The starting design was a 117-residue nanobody directed at congerin-1, a galectin from the conger eel. Every structure here is a prediction, and every effect on binding is a computed judgement of the modelled interface, with nothing measured.

Target: SGGLQVKNFDFTVGKFLTVGGFINNSPQRFSVNVGESMNSLSLHLDHRFNYGADQNTIVMNSTLKGDNGWETEQRSTNFTLSAGQYFEITLSYDINKFYIDILDGPNLEFPNRYSKEFLPFLSLAGDARLTLVKE

Starting nanobody: QVQLQESGGGLVQAGGSLRLSCKASGITVSNYLMTWYRQAPGKERELVALITSGGGTATVDSVKGRFTISRDNVQNTVYLEMNNLKPEDTAVYYCNAVGDKSRRDYWGQGTQVTVSS

Folding the sequences together gives this model.
């Protein structure tokens, strides 16, 4: 993939993190992930354009054991991202919830299931290019 | 007045090495997410590497293992060490101090890197 992985990132409760970039021209999916490592994600935010049985669906989850430990998904069909276009996503969280603001799109929430207050791992994976990271 | 000045570009044979420098004035580099971008002729500007205010670093897959970003807070300078250079790395390289809702982005003027086969 053309993904980006950042370790030792400083994403604590009360801070904002904005990621932005351009979606590929024929995307299947891309995700924005925050957590402690690639195998311990407090938020997996997956935008599925055409992936498996999913069409234009946002899928959110968390895991403590990588692909072997996905919890129960939460989904939204309020999908406003388009192939080839610019996107921005702003994240913040408290002990109870993640708050997700998609530019020109929905405001979503996702439970902070593991009650983490410091998330040093950030990644973007899949069919988008990152051109903006703001703290 | 904020200024980012890149240096260290040039012509190099494939397999060679260069170190780019981005010296800042008017801002403190450790207070910003600092990035290197590159732009080849006829292509969009693309992210290459970043270093967070807290010192975390990342590089994109196409340069992973070959490029290293670092920061010297005393000299207020960000570096991009580029090893095992390939013709595909030919581009103008730009340093960027990434803005937020209250601070604007700052960009350098760029430095040309040309890798000959």
């Amino acid at each position: 993939s053309g993904g980006l992985q950042v370790k030792n990132f400083d994403f604590t409760v009360g801070k904002f993190l904005t990621v932005g970039g351009f979606i590929n021209n024929s995307p299947q999916r891309f995700s924005v992930n925050v957590g402690e490592s690639m195998n311990s994600l407090s938020l997996h935010l997956d935008h599925r354009f055409n992936y498996g049985a999913d069409q234009n669906t946002i899928v959110m989850n968390s895991t403590l054991k990588g692909d072997n430990g996905w919890e129960t998904e939460q989904r939204s069909t309020n999908f406003t991202l388009s192939a080839g276009q610019y996107f921005e996503i702003t994240l913040s969280y408290d002990i109870n919830k993640f708050y997700i603001d998609i530019l020109d799109g929905p405001n979503l929430e996702f439970p902070n299931r593991y009650s983490k207050e410091f998330l040093p791992f950030l990644s973007l994976a899949g069919d988008a290019r990152l051109t903006l990271v703001k703290e | 007045q904020v200024q980012l000045q890149e240096s260290g570009g040039g012509l190099v044979q494939a397999g060679g090495s260069l170190r780019l420098s981005c010296k800042a004035s008017g801002i403190t580099v450790s207070n910003y997410l600092m990035t290197w971008y590159r732009q080849a002729p006829g292509k969009e500007r693309e992210l290459v590497a970043l270093i967070t205010s807290g010192g975390g670093t990342a590089t994109v897959d196409s340069v992973k293992g070959r490029f290293t970003i670092s920061r010297d807070n005393v000299q207020n300078t960000v570096y991009l060490e580029m090893n095992n250079l390939k013709p595909e790395d030919t581009a103008v390289y730009y340093c960027n101090a990434v803005g937020d809702k209250s601070r604007r982005d700052y960009w350098g003027q760029g430095t040309q890197v040309t890798v000959s086969s």

Residues are numbered sequentially along each chain, without an antibody numbering scheme. The nanobody lay against the strands at the two ends of the target's sequence. From its CDR2, L50 packed on target V6, T52 on F9, and A58 on L4 and V6, while S53 hydrogen-bonded to E135. L33 in CDR1 rested on target V133, and V98 in CDR3 on K134.

The framework also took part. Y37 packed on target T131 and hydrogen-bonded to its backbone, E44 formed a salt bridge with R129, and L47 lay on L4 and L130. D61 sat against target G2 and hydrogen-bonded to the backbone of G3. Each mutant below was made from, and compared with, the best design up to that point, called the parent.

## Mutant 1: A58→G and K101→N

Together, A58→G in CDR2 and K101→N in CDR3 were expected to help binding. The methyl group of A58 had packed on target L4 and V6, whereas glycine only grazed L4, Q5 and V6. Nearby, the nanobody's D61 exchanged its hydrogen bond to the backbone of target G3 for one joining the two backbones. Position 101 had no lasting contact with the target as either residue.

Removing the methyl may have let the nanobody's backbone settle closer to the target strand, but neither replacement was tested alone, so the credit cannot be assigned. Both were carried forward in the new parent.

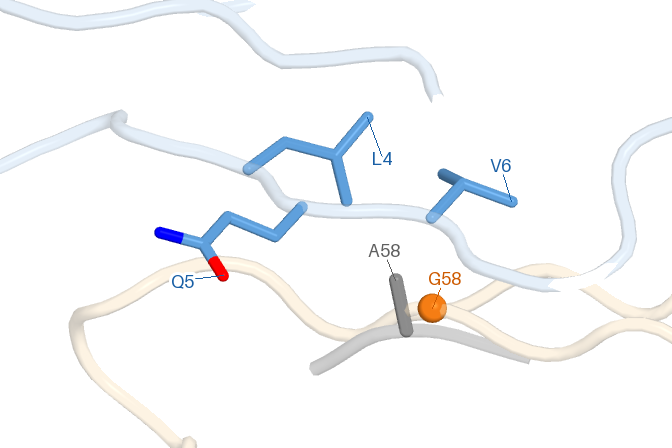
A58→G beside target L4, Q5 and V6, with the old side chain in gray, the new one in orange and target residues in blue. Dashes in these pictures mark polar contacts in a single prediction; the discussion ignores those that don't recur across predictions.

## Mutant 2: G58→S and T59→S

The CDR2 pair G58→S and T59→S was expected to hurt badly. In the parent, G58 lightly touched target L4, Q5 and V6, and T59 did the same with G3, L4 and Q5. The mutant could not be placed reliably on the target, so its contacts are unknown. Serine at 58 might put a polar group against hydrophobic side chains, while serine at 59 gives up the branching that helps threonine favor an extended backbone. Either could have mattered, and neither was kept.

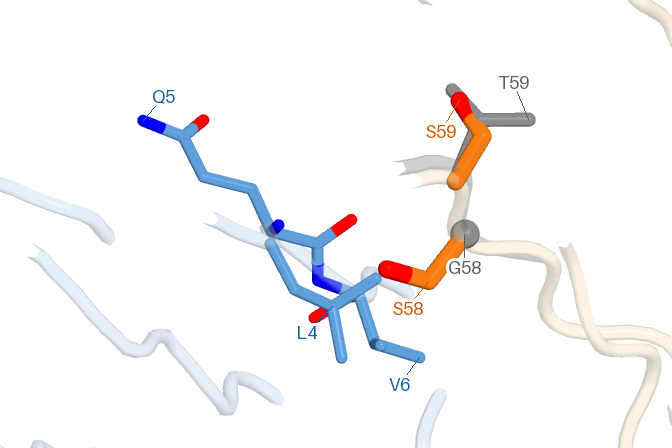
G58→S and T59→S near target L4, Q5 and V6, with the mutant laid onto the parent's pose.

## Mutant 3: G56→A

G56→A, a single replacement in CDR2, was expected to help greatly. Glycine had only brushed target K7 and N8, but alanine packed on F9, and the nanobody shifted on the target. Its L33 gained packing on target L132, and T52 both packed on V133 and hydrogen-bonded to E135. In exchange, L33 lost its packing on target E135, Y37 on T131, and V98 on K134.

A methyl group is a natural partner for an aromatic ring, and alanine also makes a loop less flexible than glycine does. The gain probably came from this small hydrophobic contact together with the reseating around it. This mutant became the parent.

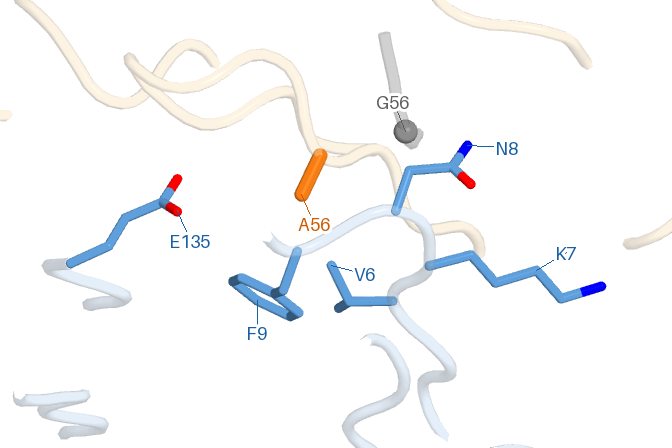
G56→A with target V6, K7, N8, F9 and E135.

## Mutant 4: D100→V and R103→K

A large loss of binding was expected from D100→V with R103→K, both in CDR3. D100 had been in marginal contact with target K134, and the valine just reached E135 instead. R103 had no regular contact, while the lysine skimmed K134. The pair thus removed a negative charge near a target lysine and brought a positive one close to it, a plausible penalty, though this mutant alone could not separate the two effects. The parent stayed.

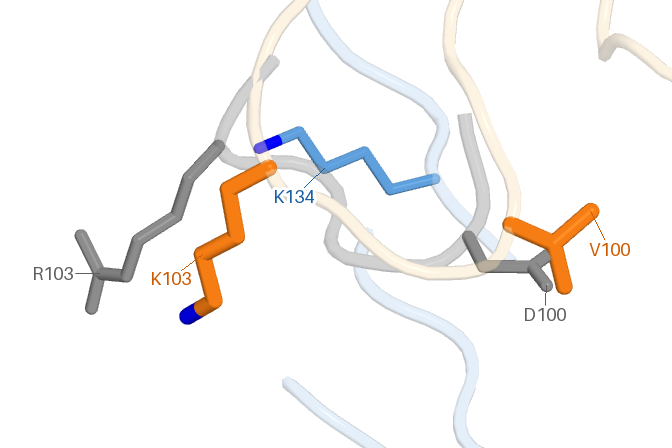
D100→V and R103→K near target K134, with the parent laid onto the mutant's pose.

## Mutant 5: D100→V

On its own, D100→V was also expected to hurt severely, so the change at 103 was not needed for a large loss. Valine packed on target K134, which aspartate had hardly touched, yet the closer contact did not pay. Aspartate may offer a favorable charge near the lysine or help to shape CDR3, and valine could replace neither role. D100 was retained.

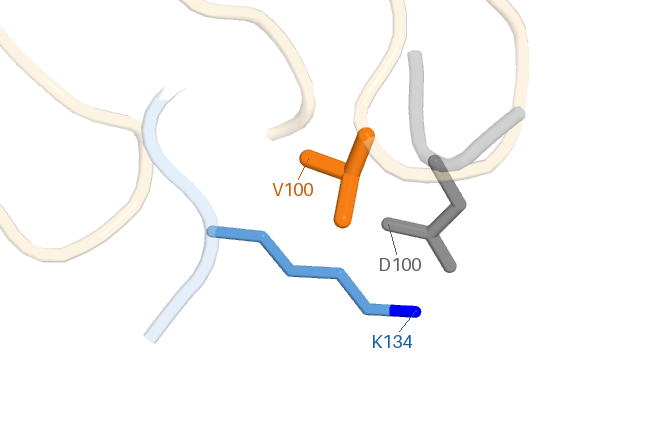
D100→V next to target K134.

## Mutant 6: G54→Q

With G54→Q in CDR2, the expected effect was to hurt binding substantially. The backbone of G54 had hydrogen-bonded to target E135. Glutamine packed on E135 without that bond, and the nanobody's D61 lost a hydrogen bond to the backbone of target G3. Glycine can adopt backbone angles that are costly for other residues, and the loop may need them to face E135 properly. The replacement was dropped.

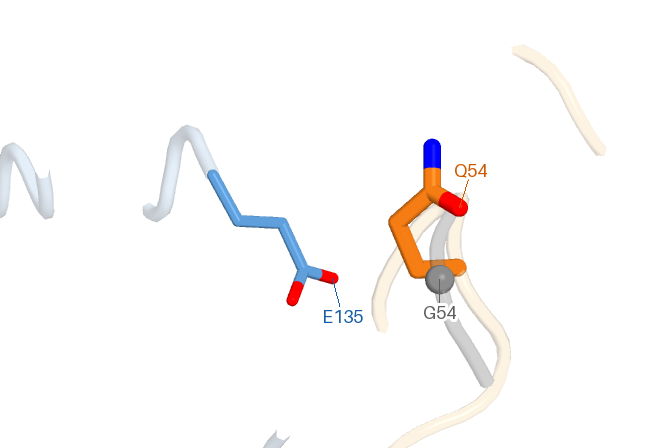
G54→Q next to target E135.

## Mutant 7: S53→T

S53→T in CDR2 was expected to make little difference. In this parent, S53 made only glancing contact with target E135, and threonine did the same. The replacement preserved the hydroxyl group, and its extra methyl apparently found nothing to pack on or collide with. The parent was left as it was.

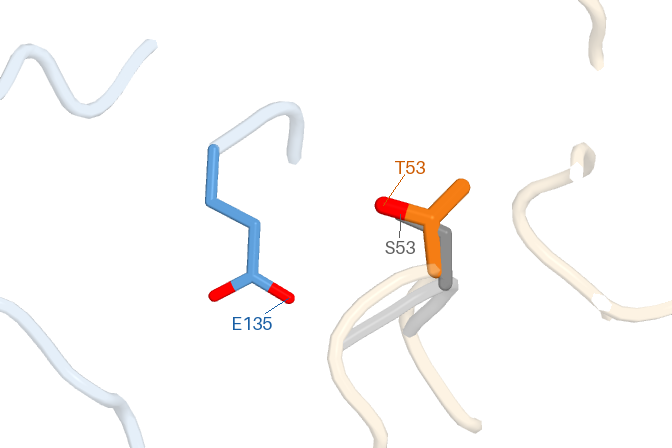
S53→T beside target E135.

## Mutant 8: G54→N

The replacement G54→N was expected to hurt a great deal. Asparagine lost the backbone hydrogen bond to target E135 and lay loosely by N8 and D10. The nanobody's L50 gained packing on target V133, but L33 left L132, and T52 lost both its packing on V133 and its bond to E135.

Asparagine is often a workable substitute for glycine in turns, but here it undid the contacts that L33 and T52 had gained in mutant 3. Both amides tried at 54 lost the same backbone bond, suggesting that this spot suits a residue with no side chain. G54 stayed.

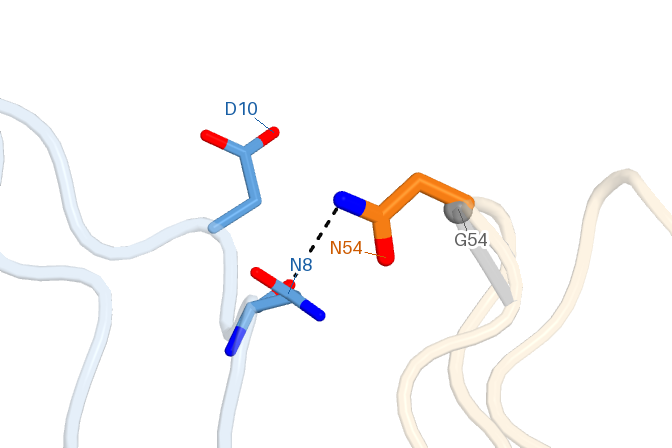
G54→N near target N8 and D10, with the parent laid onto the mutant's pose.

## Mutant 9: T28→I and D100→V

Combining T28→I in CDR1 with D100→V was expected to hurt heavily. Neither threonine nor isoleucine at 28 had a consistent contact with the target. V100 again packed on target K134 in place of the aspartate's faint touch. Since D100→V alone had caused a large predicted loss, it was the likely cause here, and I28 did not rescue it. Neither was adopted.

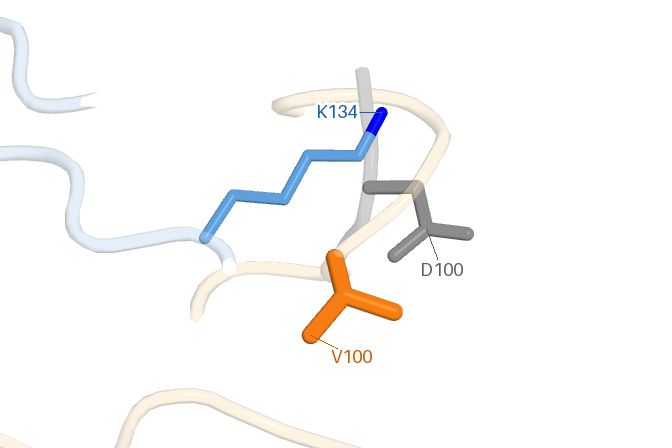
D100→V beside target K134.

## Mutant 10: S53→T and R104→P

For S53→T paired with R104→P in CDR3, the expectation was a steep drop in binding. Position 53 still only grazed target E135, and position 104 stayed out of steady contact, but the nanobody's D61 lost a hydrogen bond to the backbone of target G3. Because S53→T alone had been neutral, suspicion fell on the proline. The local contacts did not explain the loss, though proline restricts the backbone and could have distorted CDR3. The parent was kept.

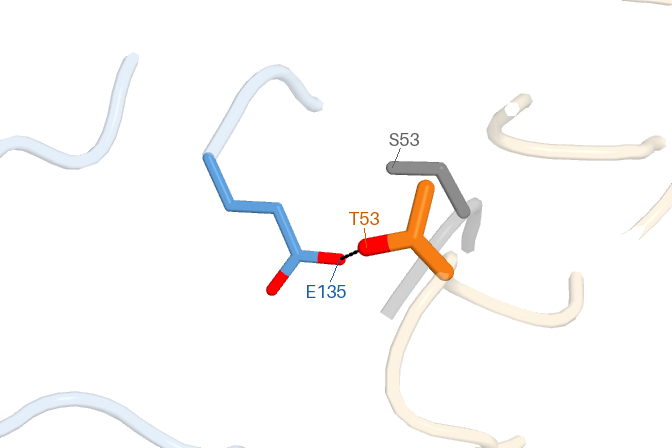
S53→T near target E135.

## Mutant 11: A56→S and G58→A

A56→S and G58→A, made together in CDR2, were expected to hurt considerably. In the parent, A56 packed on target F9, and G58 skimmed L4, Q5 and V6. No dependable pose emerged for the mutant. Serine would make the contact with F9 more polar, and alanine would restore a methyl facing the target strand. The starting design had accommodated A58, though before the pose shifted, so the blame could not be pinned on either replacement. Both were discarded.

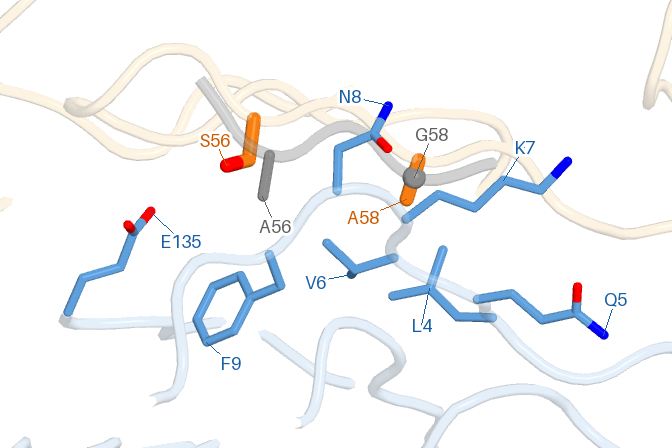
A56→S and G58→A with target L4, Q5, V6, K7, N8, F9 and E135.

## Mutant 12: R103→K

By itself, R103→K was expected to leave binding about the same. Neither side chain held a contact with the target, and the positive charge was conserved. This strengthened the case that D100→V drove the loss in mutant 4. The parent kept R103.

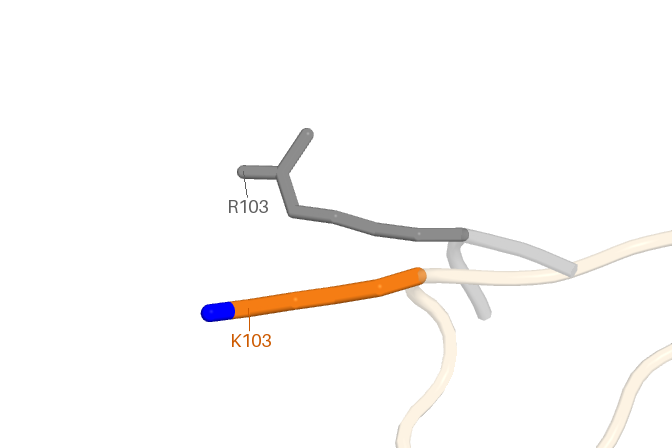
R103→K, with no target residue close enough to be drawn.

## Mutant 13: A56→Y

A56→Y was expected to hurt binding sharply. Alanine had packed on target F9, but with tyrosine the nanobody had no trustworthy placement. Although aromatic rings can pack well together, the space beside F9 probably had room for a methyl and not for a whole ring. A56 remained.

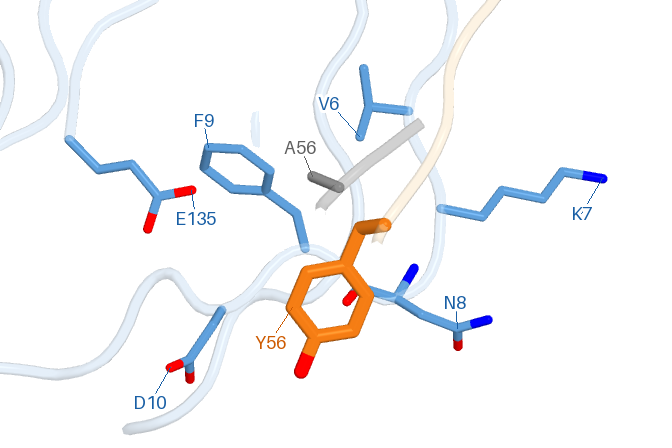
A56→Y with target V6, K7, N8, F9, D10 and E135.

## Mutant 14: S102→T

No real change was expected from S102→T in CDR3. Neither residue engaged the target steadily, so exchanging one small hydroxyl side chain for another presumably left the interface undisturbed. It was not carried forward.

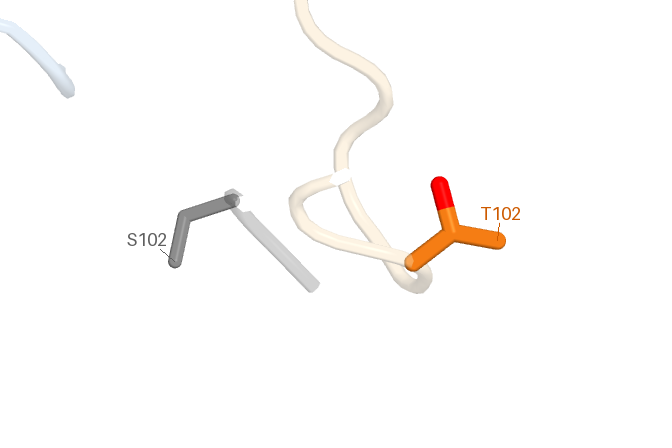
S102→T, with the parent laid onto the mutant's pose and no target residue near enough to be drawn.

## Mutant 15: L50→I and T52→V

The CDR2 replacements L50→I and T52→V were expected to hurt markedly. L50 had packed on target V6, and isoleucine packed on L4 instead. T52 had packed on target V133 and hydrogen-bonded to E135, whereas valine lay on F9. Valine resembles threonine in shape but lacks its hydroxyl, and isoleucine branches closer to the backbone than leucine. The lost bond and the altered fit were both plausible causes, and they were not tested separately. The parent stood.

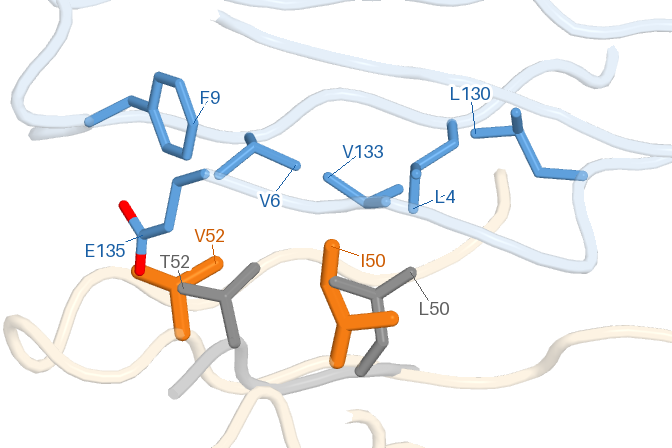
L50→I and T52→V with target L4, V6, F9, L130, V133 and E135.

## The resulting design

The best design was mutant 3, carrying G56→A, A58→G and K101→N. It was predicted to bind far better than the starting nanobody, and its interface was modelled with confidence.

Final nanobody: QVQLQESGGGLVQAGGSLRLSCKASGITVSNYLMTWYRQAPGKERELVALITSGGATGTVDSVKGRFTISRDNVQNTVYLEMNNLKPEDTAVYYCNAVGDNSRRDYWGQGTQVTVSS

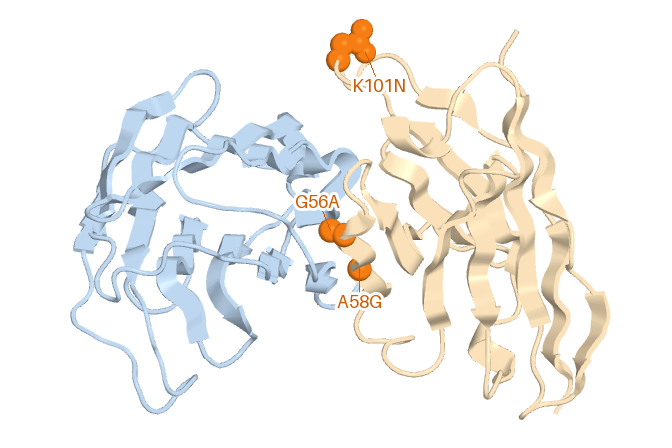
The whole final complex, with the target in pale blue, the nanobody in pale orange and the side chains that differ from the start as orange spheres.

## What the target wants from a binder

The predictions favor a binder that pairs its backbone with the target's N-terminal strand. In the final model, nanobody T57, T59 and D61 made backbone-to-backbone hydrogen bonds with target K7, Q5 and G3, and K64 added a hydrogen bond to Q5. Glycine at 58 suited this stretch, although its contribution was never isolated.

Beside the strand, the models favor closely fitted hydrophobic groups from the binder: leucine at 33 on target L132, leucine at 50 on V6 and, most clearly, alanine at 56 on F9. Target E135 was best met by the backbone of glycine at 54 and by threonine at 52, which also packed on V133. Aspartate was preferred to valine at 100, near target K134.

Conservative replacements at binder positions 53, 102 and 103 were predicted to be tolerated without gain. The predictions argue against a bulky ring at 56, the side chains tried at 54, valine at 100 and probably proline at 104, as well as the paired replacements tried at 50 and 52, 56 and 58, and 58 and 59.